# Shaping a minibinder for a bacterial DUF433 protein

A phenylalanine sits in the loop at the tail of the target, a bacterial DUF433 domain-containing protein. Its aromatic ring marks one end of a site that extends across several leucine-bearing helices. The binder is a helical minibinder of 91 residues. All structures and binding outcomes here come from computed models of the complex, and none is measured.

Target sequence: MPARLLYNGSNEDPMPHWQPAAYKEYQWIVADPQLLGGKLAIRGTRLAVSLILECLAGGMTLDDIDQSFDCDFPRQALPEVLKVASEFTDSFHVAA

Starting binder sequence: SKRAENYLRNLRRHFTDEQIEMIFTDLSPEEQAKTIFLMGHLVGLYALAEEAARDGDEEVVRAGRELRRKAERLMRAFARMVRRRLRRAQQ

Predicted structure:
Amino acid sequence: MPARLLYNGSNEDPMPHWQPAAYKEYQWIVADPQLLGGKLAIRGTRLAVSLILECLAGGMTLDDIDQSFDCDFPRQALPEVLKVASEFTDSFHVAA
Amino acid sequence: SKRAENYLRNLRRHFTDEQIEMIFTDLSPEEQAKTIFLMGHLVGLYALAEEAARDGDEEVVRAGRELRRKAERLMRAFARMVRRRLRRAQQ
């Protein structure tokens, strides 16, 4: 909320919209210290990419994730989730 | 937890119970955490690639195939690292 609106004293005014910082040039992946401690997450949700991977590894489908977290995982984000997962895979270093 | 149990169940498809036990009993807590994270990440990558393969969108399917190929490469590297550590522990 702009300070000017708060100064006018209306408690009914919505707070100013905070938007998490985009991760690199992604449209759907965000990384902001104020959201999940800076974990990569899906814009518009509180779903970390790491949480999605954990859930899938446990046998859940994407639909199961929607139900479990009362959240509609935006399937439009799926290409970017796959690309981010690929980037993390490229960055892993397995000790020689 | 139930998620941790699911991860270990899926990893037993790739490693013997003895190999998994030695990793967790012979590593420092920091090394255990890193190893558990990597193992779970690998299983999750395979599962994500499988979800992408069920999608009819060409972009998603292609990205999933690329992810699977990378996950297979990382899995092979991980398996080599595990075997080296087990050989050192036996010497």
């Amino acid at each position: 909320m702009p300070a000017r609106l708060l100064y006018n004293g209306s408690n009914e005014d919505p707070m100013p919209h905070w938007q998490p910082a985009a991760y690199k040039e992604y449209q759907w992946i965000v990384a902001d210290p104020q959201l999940l401690g800076g974990k990569l997450a899906i814009r518009g949700t509180r779903l970390a990419v790491s949480l999605i991977l954990e859930c899938l590894a446990g046998g859940m489908t994407l639909d199961d994730i929607d139900q479990s977290f009362d959240c509609d995982f935006p399937r439009q984000a799926l290409p970017e989730v796959l690309k981010v997962a690929s980037e993390f895979t490229d960055s892993f270093h397995v000790a020689a | 937890s139930k998620r941790a149990e699911n991860y270990l169940r899926n990893l037993r498809r790739h490693f013997t119970d003895e190999q998994i036990e030695m990793i967790f009993t012979d590593l420092s807590p920091e090394e255990q955490a890193k190893t558990i994270f990597l193992m779970g990440h690998l299983v999750g990558l395979y599962a994500l690639a499988e979800e992408a393969a069920r999608d009819g969108d060409e972009e998603v399917v292609r990205a999933g195939r690329e992810l699977r190929r990378k996950a297979e490469r990382l899995m092979r590297a991980f398996a080599r690292m595990v075997r080296r550590r087990l050989r050192r522990a036996q010497q």

Every change is made to the binder. Each variant is built on and compared with the baseline, the best design so far, and only improvements are carried forward.

## Variant 1: Glu51Trp

Is the Glu51Trp variant predicted to bind better than the baseline?

Result: No, it is predicted to bind more poorly. Binder Glu51, in helix 3, rests against target Thr61 and Leu62. Tryptophan trades Thr61 for target Leu78, while binder Leu48 loses target Leu53, suggesting that the bulky ring disturbs nearby packing.

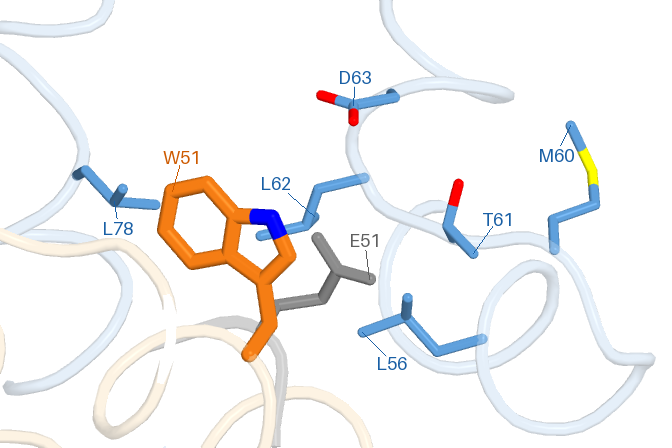
Glu51Trp, with the old side chain gray, the new one orange and target residues, including Thr61, Leu62 and Leu78, blue. These views use one predicted model apiece and draw its polar contacts as dashes; the text goes by what most predictions agree on, which may be fewer bonds.

## Variant 2: Leu48Tyr

If Leu48Tyr is made, does predicted binding suffer?

Result: Yes, it suffers badly. Binder Leu48, in helix 3, nestles among target Leu53, Leu56 and Leu82. Tyrosine yields no reliable model of the complex, perhaps because its ring and hydroxyl fit poorly among these leucines.

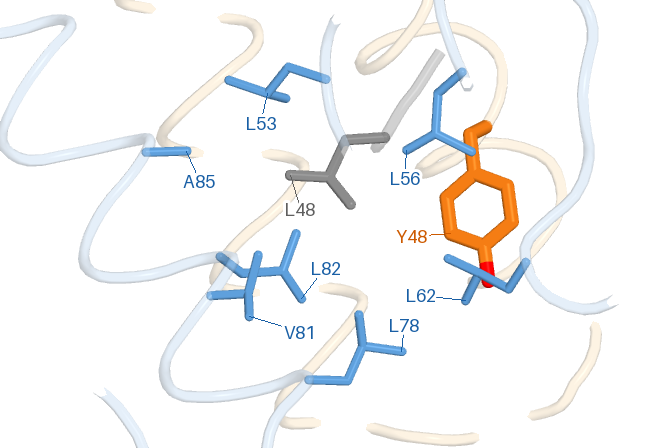
Leu48Tyr laid onto the earlier design's pose, near target Leu53, Leu56 and Leu82.

## Variant 3: Ala47Val

True or false: Ala47Val costs the binder some predicted binding.

Result: True, the predicted loss is large. Binder Ala47, in helix 3, sets its methyl group against target Leu56. With valine, the binder's placement becomes uncertain. A branch so close to the backbone may crowd the spot where the helices meet.

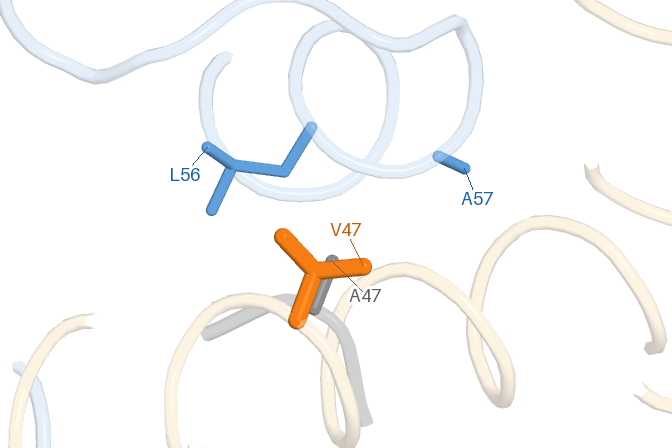
Ala47Val beside target Leu56 and Ala57.

## Variant 4: Leu74Arg

Would one expect Leu74Arg to bind less well than the baseline?

Result: Yes, much weaker binding is expected. Binder Leu74, in helix 4, lies against target Thr89 and Phe92, the tail's phenylalanine. Arginine leaves the bound arrangement in doubt, plausibly because burying a charge here is costly.

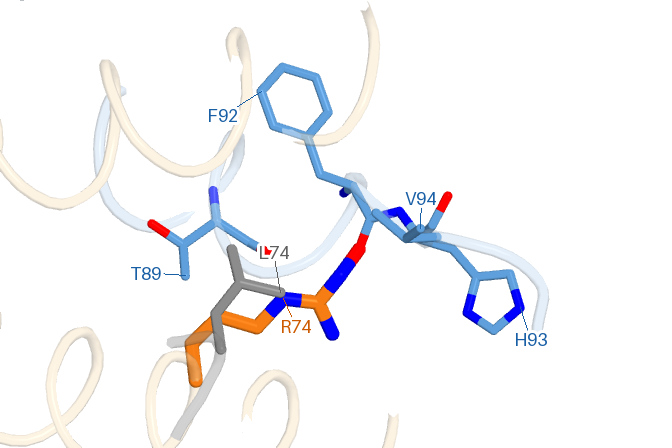
Leu74Arg near target Thr89, Phe92 and Val94.

## Variant 5: Leu74His

Does Leu74His make a better predicted binder than the baseline?

Result: No, it makes a poorer one. Histidine keeps target Thr89 but loses Phe92. Binder Ala77 also parts from target Val94, although binder Leu45 gains target Ala85. Like arginine, histidine seems too polar for this patch.

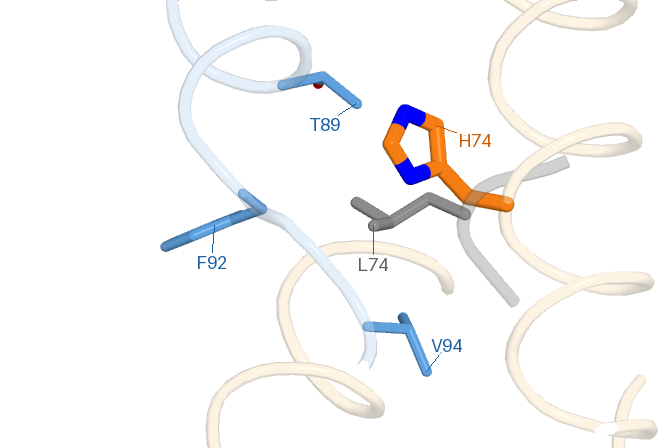
Leu74His with target Thr89, Phe92 and Val94.

## Variant 6: Ala47Met

Does modelled binding suffer with Ala47Met?

Result: Yes, it does. Methionine still touches only target Leu56, while binder Leu45 picks up target Ala85. Space at binder position 47 appears limited, though a flexible, unbranched chain may adapt more easily than valine.

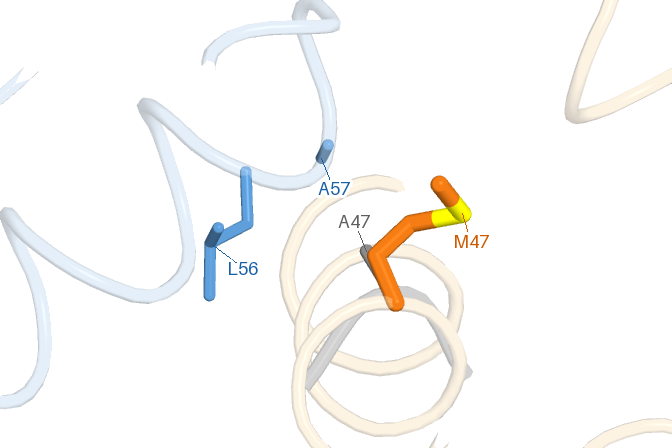
Ala47Met next to target Leu56 and Ala57.

## Variant 7: Glu51Pro

True or false: Glu51Pro reduces predicted binding.

Result: True, and by a wide margin. No dependable structure shows what becomes of the contacts with target Thr61 and Leu62. Proline lacks the backbone NH used in helical hydrogen bonding, so it probably distorts binder helix 3.

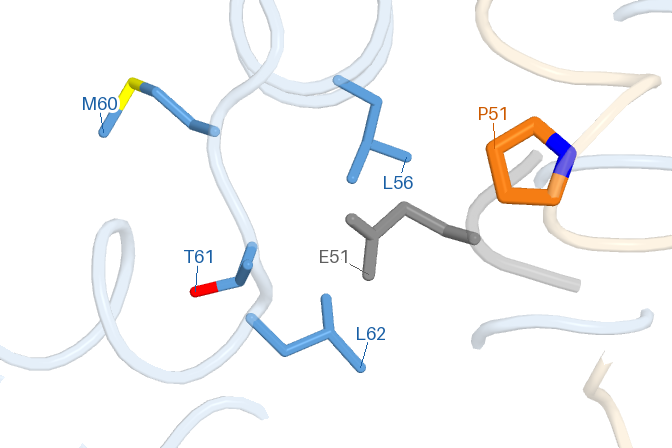
Glu51Pro near target Thr61 and Leu62.

## Variant 8: Ala47Asn

Should one anticipate weaker binding from Ala47Asn?

Result: Yes, weaker binding is anticipated. Asparagine keeps the contact with target Leu56 and adds a hydrogen bond to its backbone. Binder Leu42 and Leu45 gain target Phe92 and Ala85, respectively, while binder Lys70 loses its packing against target Asp90. The gains apparently cannot offset the cost of outgrowing alanine.

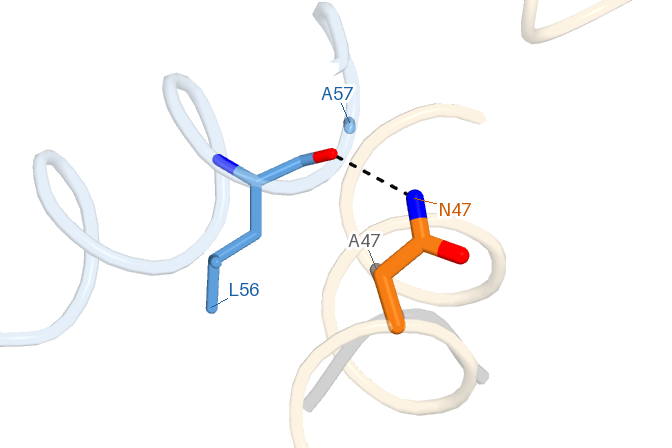
Ala47Asn alongside target Leu56 and Ala57.

## Variant 9: Tyr7Lys

Is Tyr7Lys predicted to outperform the baseline?

Result: No, they are predicted to be on par. Binder Tyr7, in helix 1, leans on target Ala57, whereas lysine finds no lasting partner. That contact seems to contribute little, and tyrosine stays.

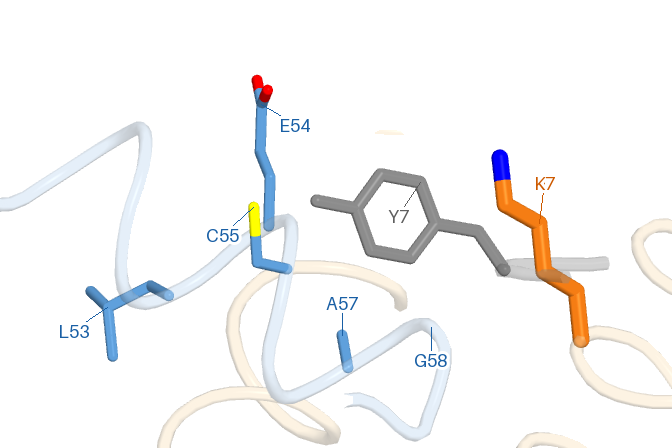
Tyr7Lys near target Glu54, Ala57 and Gly58.

## Variant 10: Asp55Ser

If Asp55Ser is made, does computed binding suffer?

Result: No, computed binding improves, and Ser55 joins the baseline. Binder Asp55, in helix 3, only grazes target Leu78, and serine makes no consistent contact. The contacts do not explain the gain, though removing a charge beside a hydrophobic surface may help.

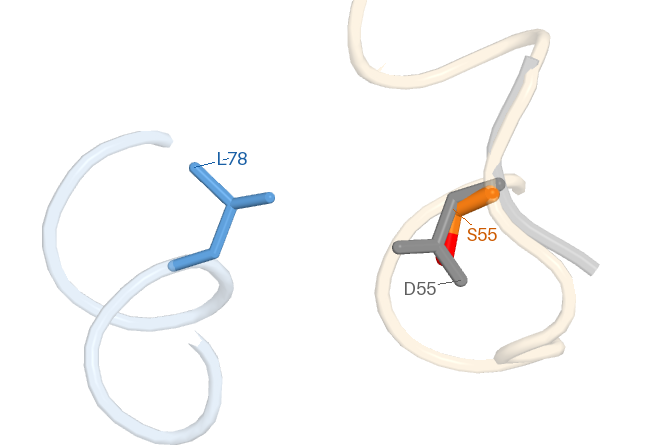
Asp55Ser with target Leu78.

## Variant 11: Arg84Leu

True or false: Arg84Leu sacrifices some predicted binding.

Result: False; predicted binding is retained. At this position late in binder helix 4, both side chains rest on target Ala96, so the charge seems dispensable. Binder Lys70 loses a hydrogen bond to target Ser86 without evident cost. The baseline keeps arginine.

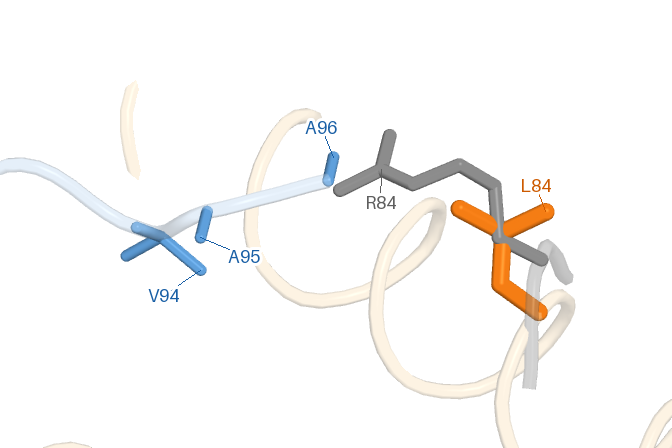
Arg84Leu beside target Val94, Ala95 and Ala96.

## Variant 12: Leu45His

Would one expect Leu45His to weaken binding?

Result: Yes, far weaker binding is expected. Binder Leu45, in helix 3, contacts target Leu53 and Thr89. Histidine instead meets target Ala85 and hydrogen-bonds to its backbone, while binder Lys70 loses its bond to target Ser86. A rigid, polar ring is probably hard to accommodate here, even with a bonding partner.

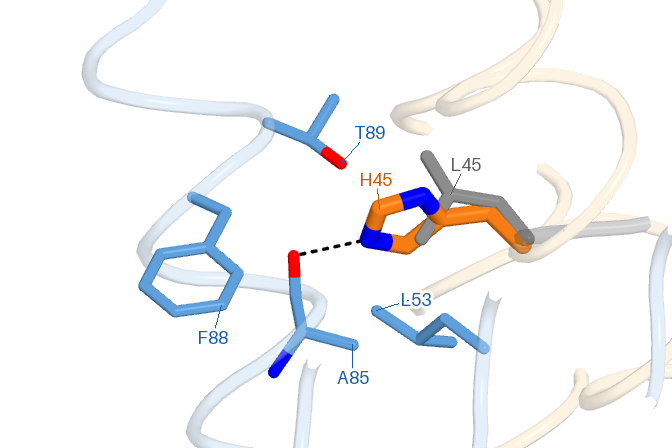
Leu45His among target Leu53, Ala85, Phe88 and Thr89.

## Variant 13: Arg84Lys

Is the Arg84Lys version a better predicted binder than the baseline?

Result: No, the predictions are about level, so arginine stays. Lysine lets go of target Ala96, while binder His41 gains a hydrogen bond to target Thr89. Together with the leucine variant, this suggests a tolerant position.

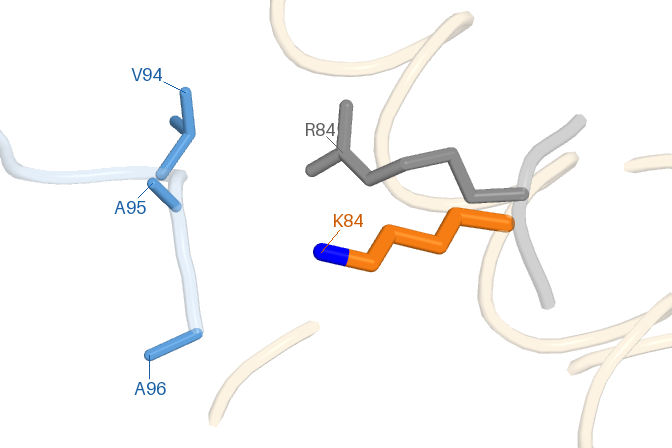
Arg84Lys near target Val94, Ala95 and Ala96.

## Variant 14: Leu48Gln

Does predicted binding suffer with Leu48Gln?

Result: Yes, severely, and the binder cannot be placed with confidence. Glutamine is close to leucine in size but would bring an amide among target Leu53, Leu56 and Leu82. As with tyrosine, burying a polar group is a likely problem.

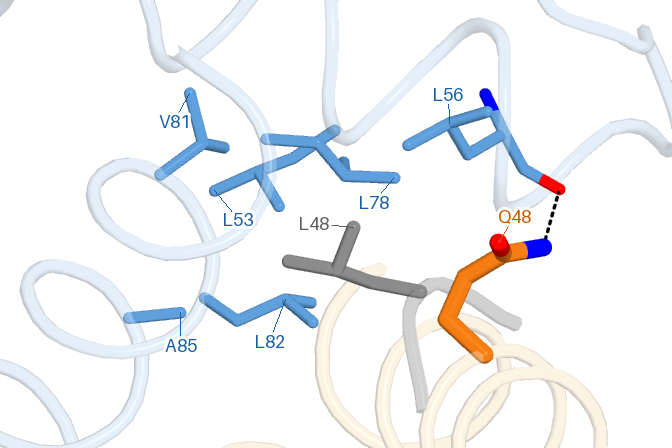
Leu48Gln with target Leu53, Leu56 and Leu82.

## Variant 15: Val60Ala

True or false: Val60Ala costs the binder some modelled binding.

Result: False; it gains modelled binding, and Ala60 is carried forward. Like valine, alanine in binder helix 4 touches target Leu78 and Pro79. Binder Leu48 now reaches target Val81 and binder Glu59 forms a salt bridge with target Lys83, though binder Leu74 loses target Thr89. The smaller side chain may let the helices settle closer.

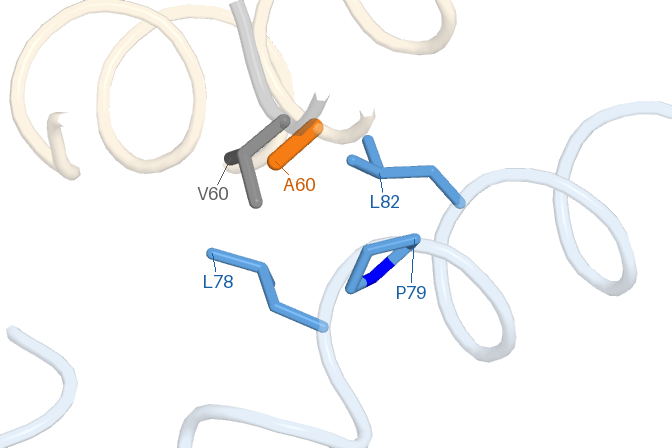
Val60Ala beside target Leu78, Pro79 and Leu82.

## Variant 16: Arg85Trp

Would one anticipate poorer binding from Arg85Trp?

Result: No, better binding is predicted, and Trp85 enters the baseline. Binder Arg85, late in helix 4, has no stable partner on the target, while tryptophan brushes target Ala95 and Ala96. Binder Leu74 regains target Thr89, and binder Asn6 hydrogen-bonds to the backbone of target Ala57 as binder Tyr7 leaves it. With such light direct contact, the benefit may be partly indirect.

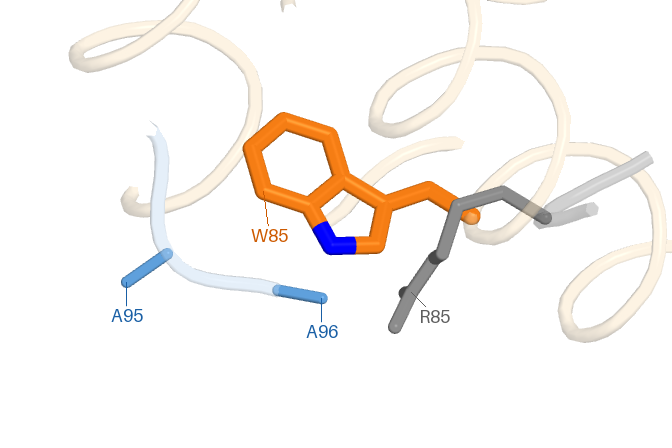
Arg85Trp near target Ala95 and Ala96.

## Variant 17: Phe78Leu

Is Phe78Leu predicted to bind better than the baseline?

Result: No, the two are predicted to bind similarly. Either side chain, in binder helix 4, only skims target Val94, which may explain the tolerance. Binder Arg84 adds a hydrogen bond to the backbone of target Ala96 without clear benefit. Phenylalanine stays.

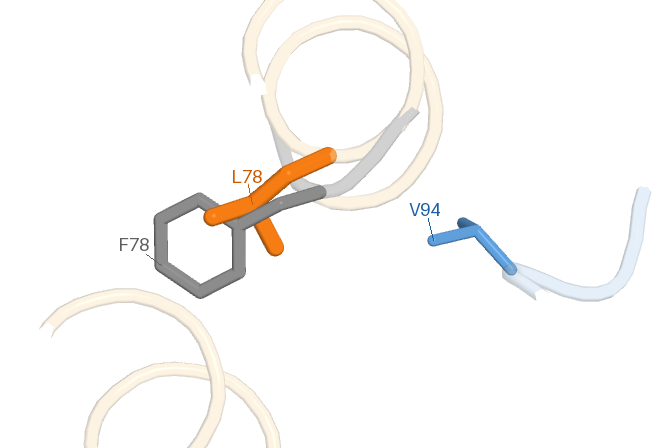
Phe78Leu next to target Val94.

## Variant 18: Leu38Phe

If Leu38Phe is made, does modelled binding suffer?

Result: Yes, it suffers. Binder Leu38, in helix 3, lies against target Phe92, and phenylalanine also reaches target Val94. Binder Lys70 swaps packing for a hydrogen bond at target Ser86, and binder Arg84 bonds to target Ala96. However, binder Arg3 and Asn6 lose target Gly58 and Ala57, respectively. The larger ring may shift the binder at the expense of helix 1.

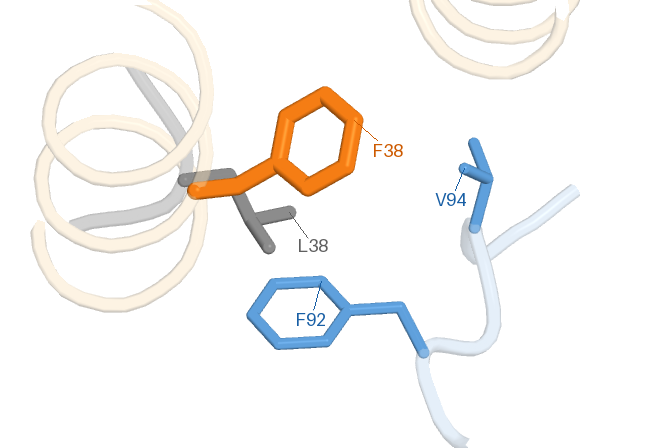
Leu38Phe with target Phe92 and Val94.

## Variant 19: Leu45Ala

True or false: Leu45Ala lowers predicted binding.

Result: False; predicted binding rises, and Ala45 is kept. Leucine presses against target Leu53, which alanine scarcely reaches. Binder His41 now packs against and hydrogen-bonds to target Thr89, and binder Glu51 bonds to the backbone of target Leu62, though binder Lys70 loses its packing against target Ser86. Removing bulk may let neighbouring residues fit better, consistent with histidine's poor showing here.

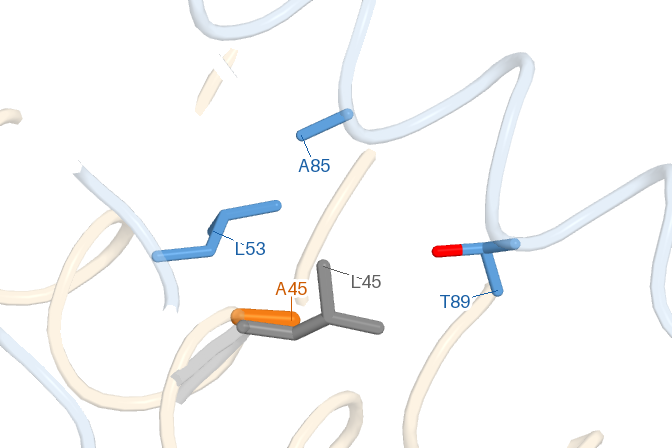
Leu45Ala near target Leu53, Ala85 and Thr89.

## The resulting design

The best design combines Leu45Ala, Asp55Ser, Val60Ala and Arg85Trp. It is predicted to bind far better than the start, and its interface is modelled with confidence.

Final binder sequence: SKRAENYLRNLRRHFTDEQIEMIFTDLSPEEQAKTIFLMGHLVGAYALAEEAARSGDEEAVRAGRELRRKAERLMRAFARMVRRWLRRAQQ

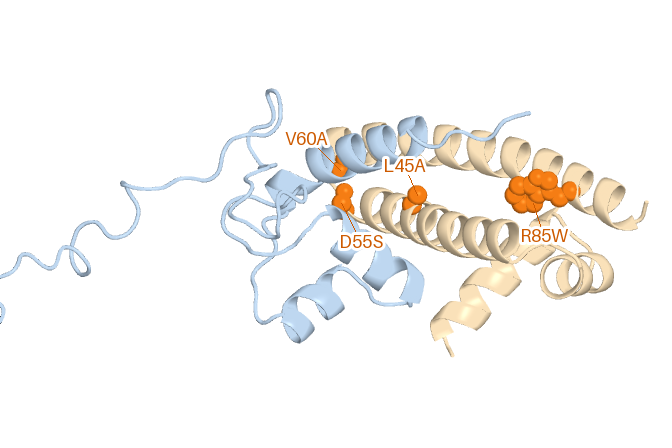
The whole final complex, with the target pale blue, the binder pale orange and the side chains that differ from the start as orange spheres.

## What this target wants

The predictions favor two hydrophobic anchors on the binder. Leu48 sits among target Leu53, Leu56, Val81 and Leu82, while Leu74 meets target Thr89, Phe92 and Val94. Binder Phe37, Leu38 and His41 also gather around target Phe92.

Near the anchors, the models prefer small side chains: alanine at binder positions 45, 47 and 60, and serine over aspartate at 55. By the target's tail, they prefer tryptophan to arginine at binder position 85. Binder positions 7, 78 and 84 tolerate the replacements tried.

Polar contacts complete the modelled interface, including salt bridges from binder Glu59 and Lys70 to target Lys83 and Asp90, respectively, though no variant tests these directly. At binder position 51, glutamate fares better than tryptophan or proline.

The predictions argue against polar or charged groups at either anchor, proline within helix 3, and extra bulk at binder positions 38, 45, 47 and 51. At those positions, a larger side chain can gain a contact or a hydrogen bond and still lower predicted binding.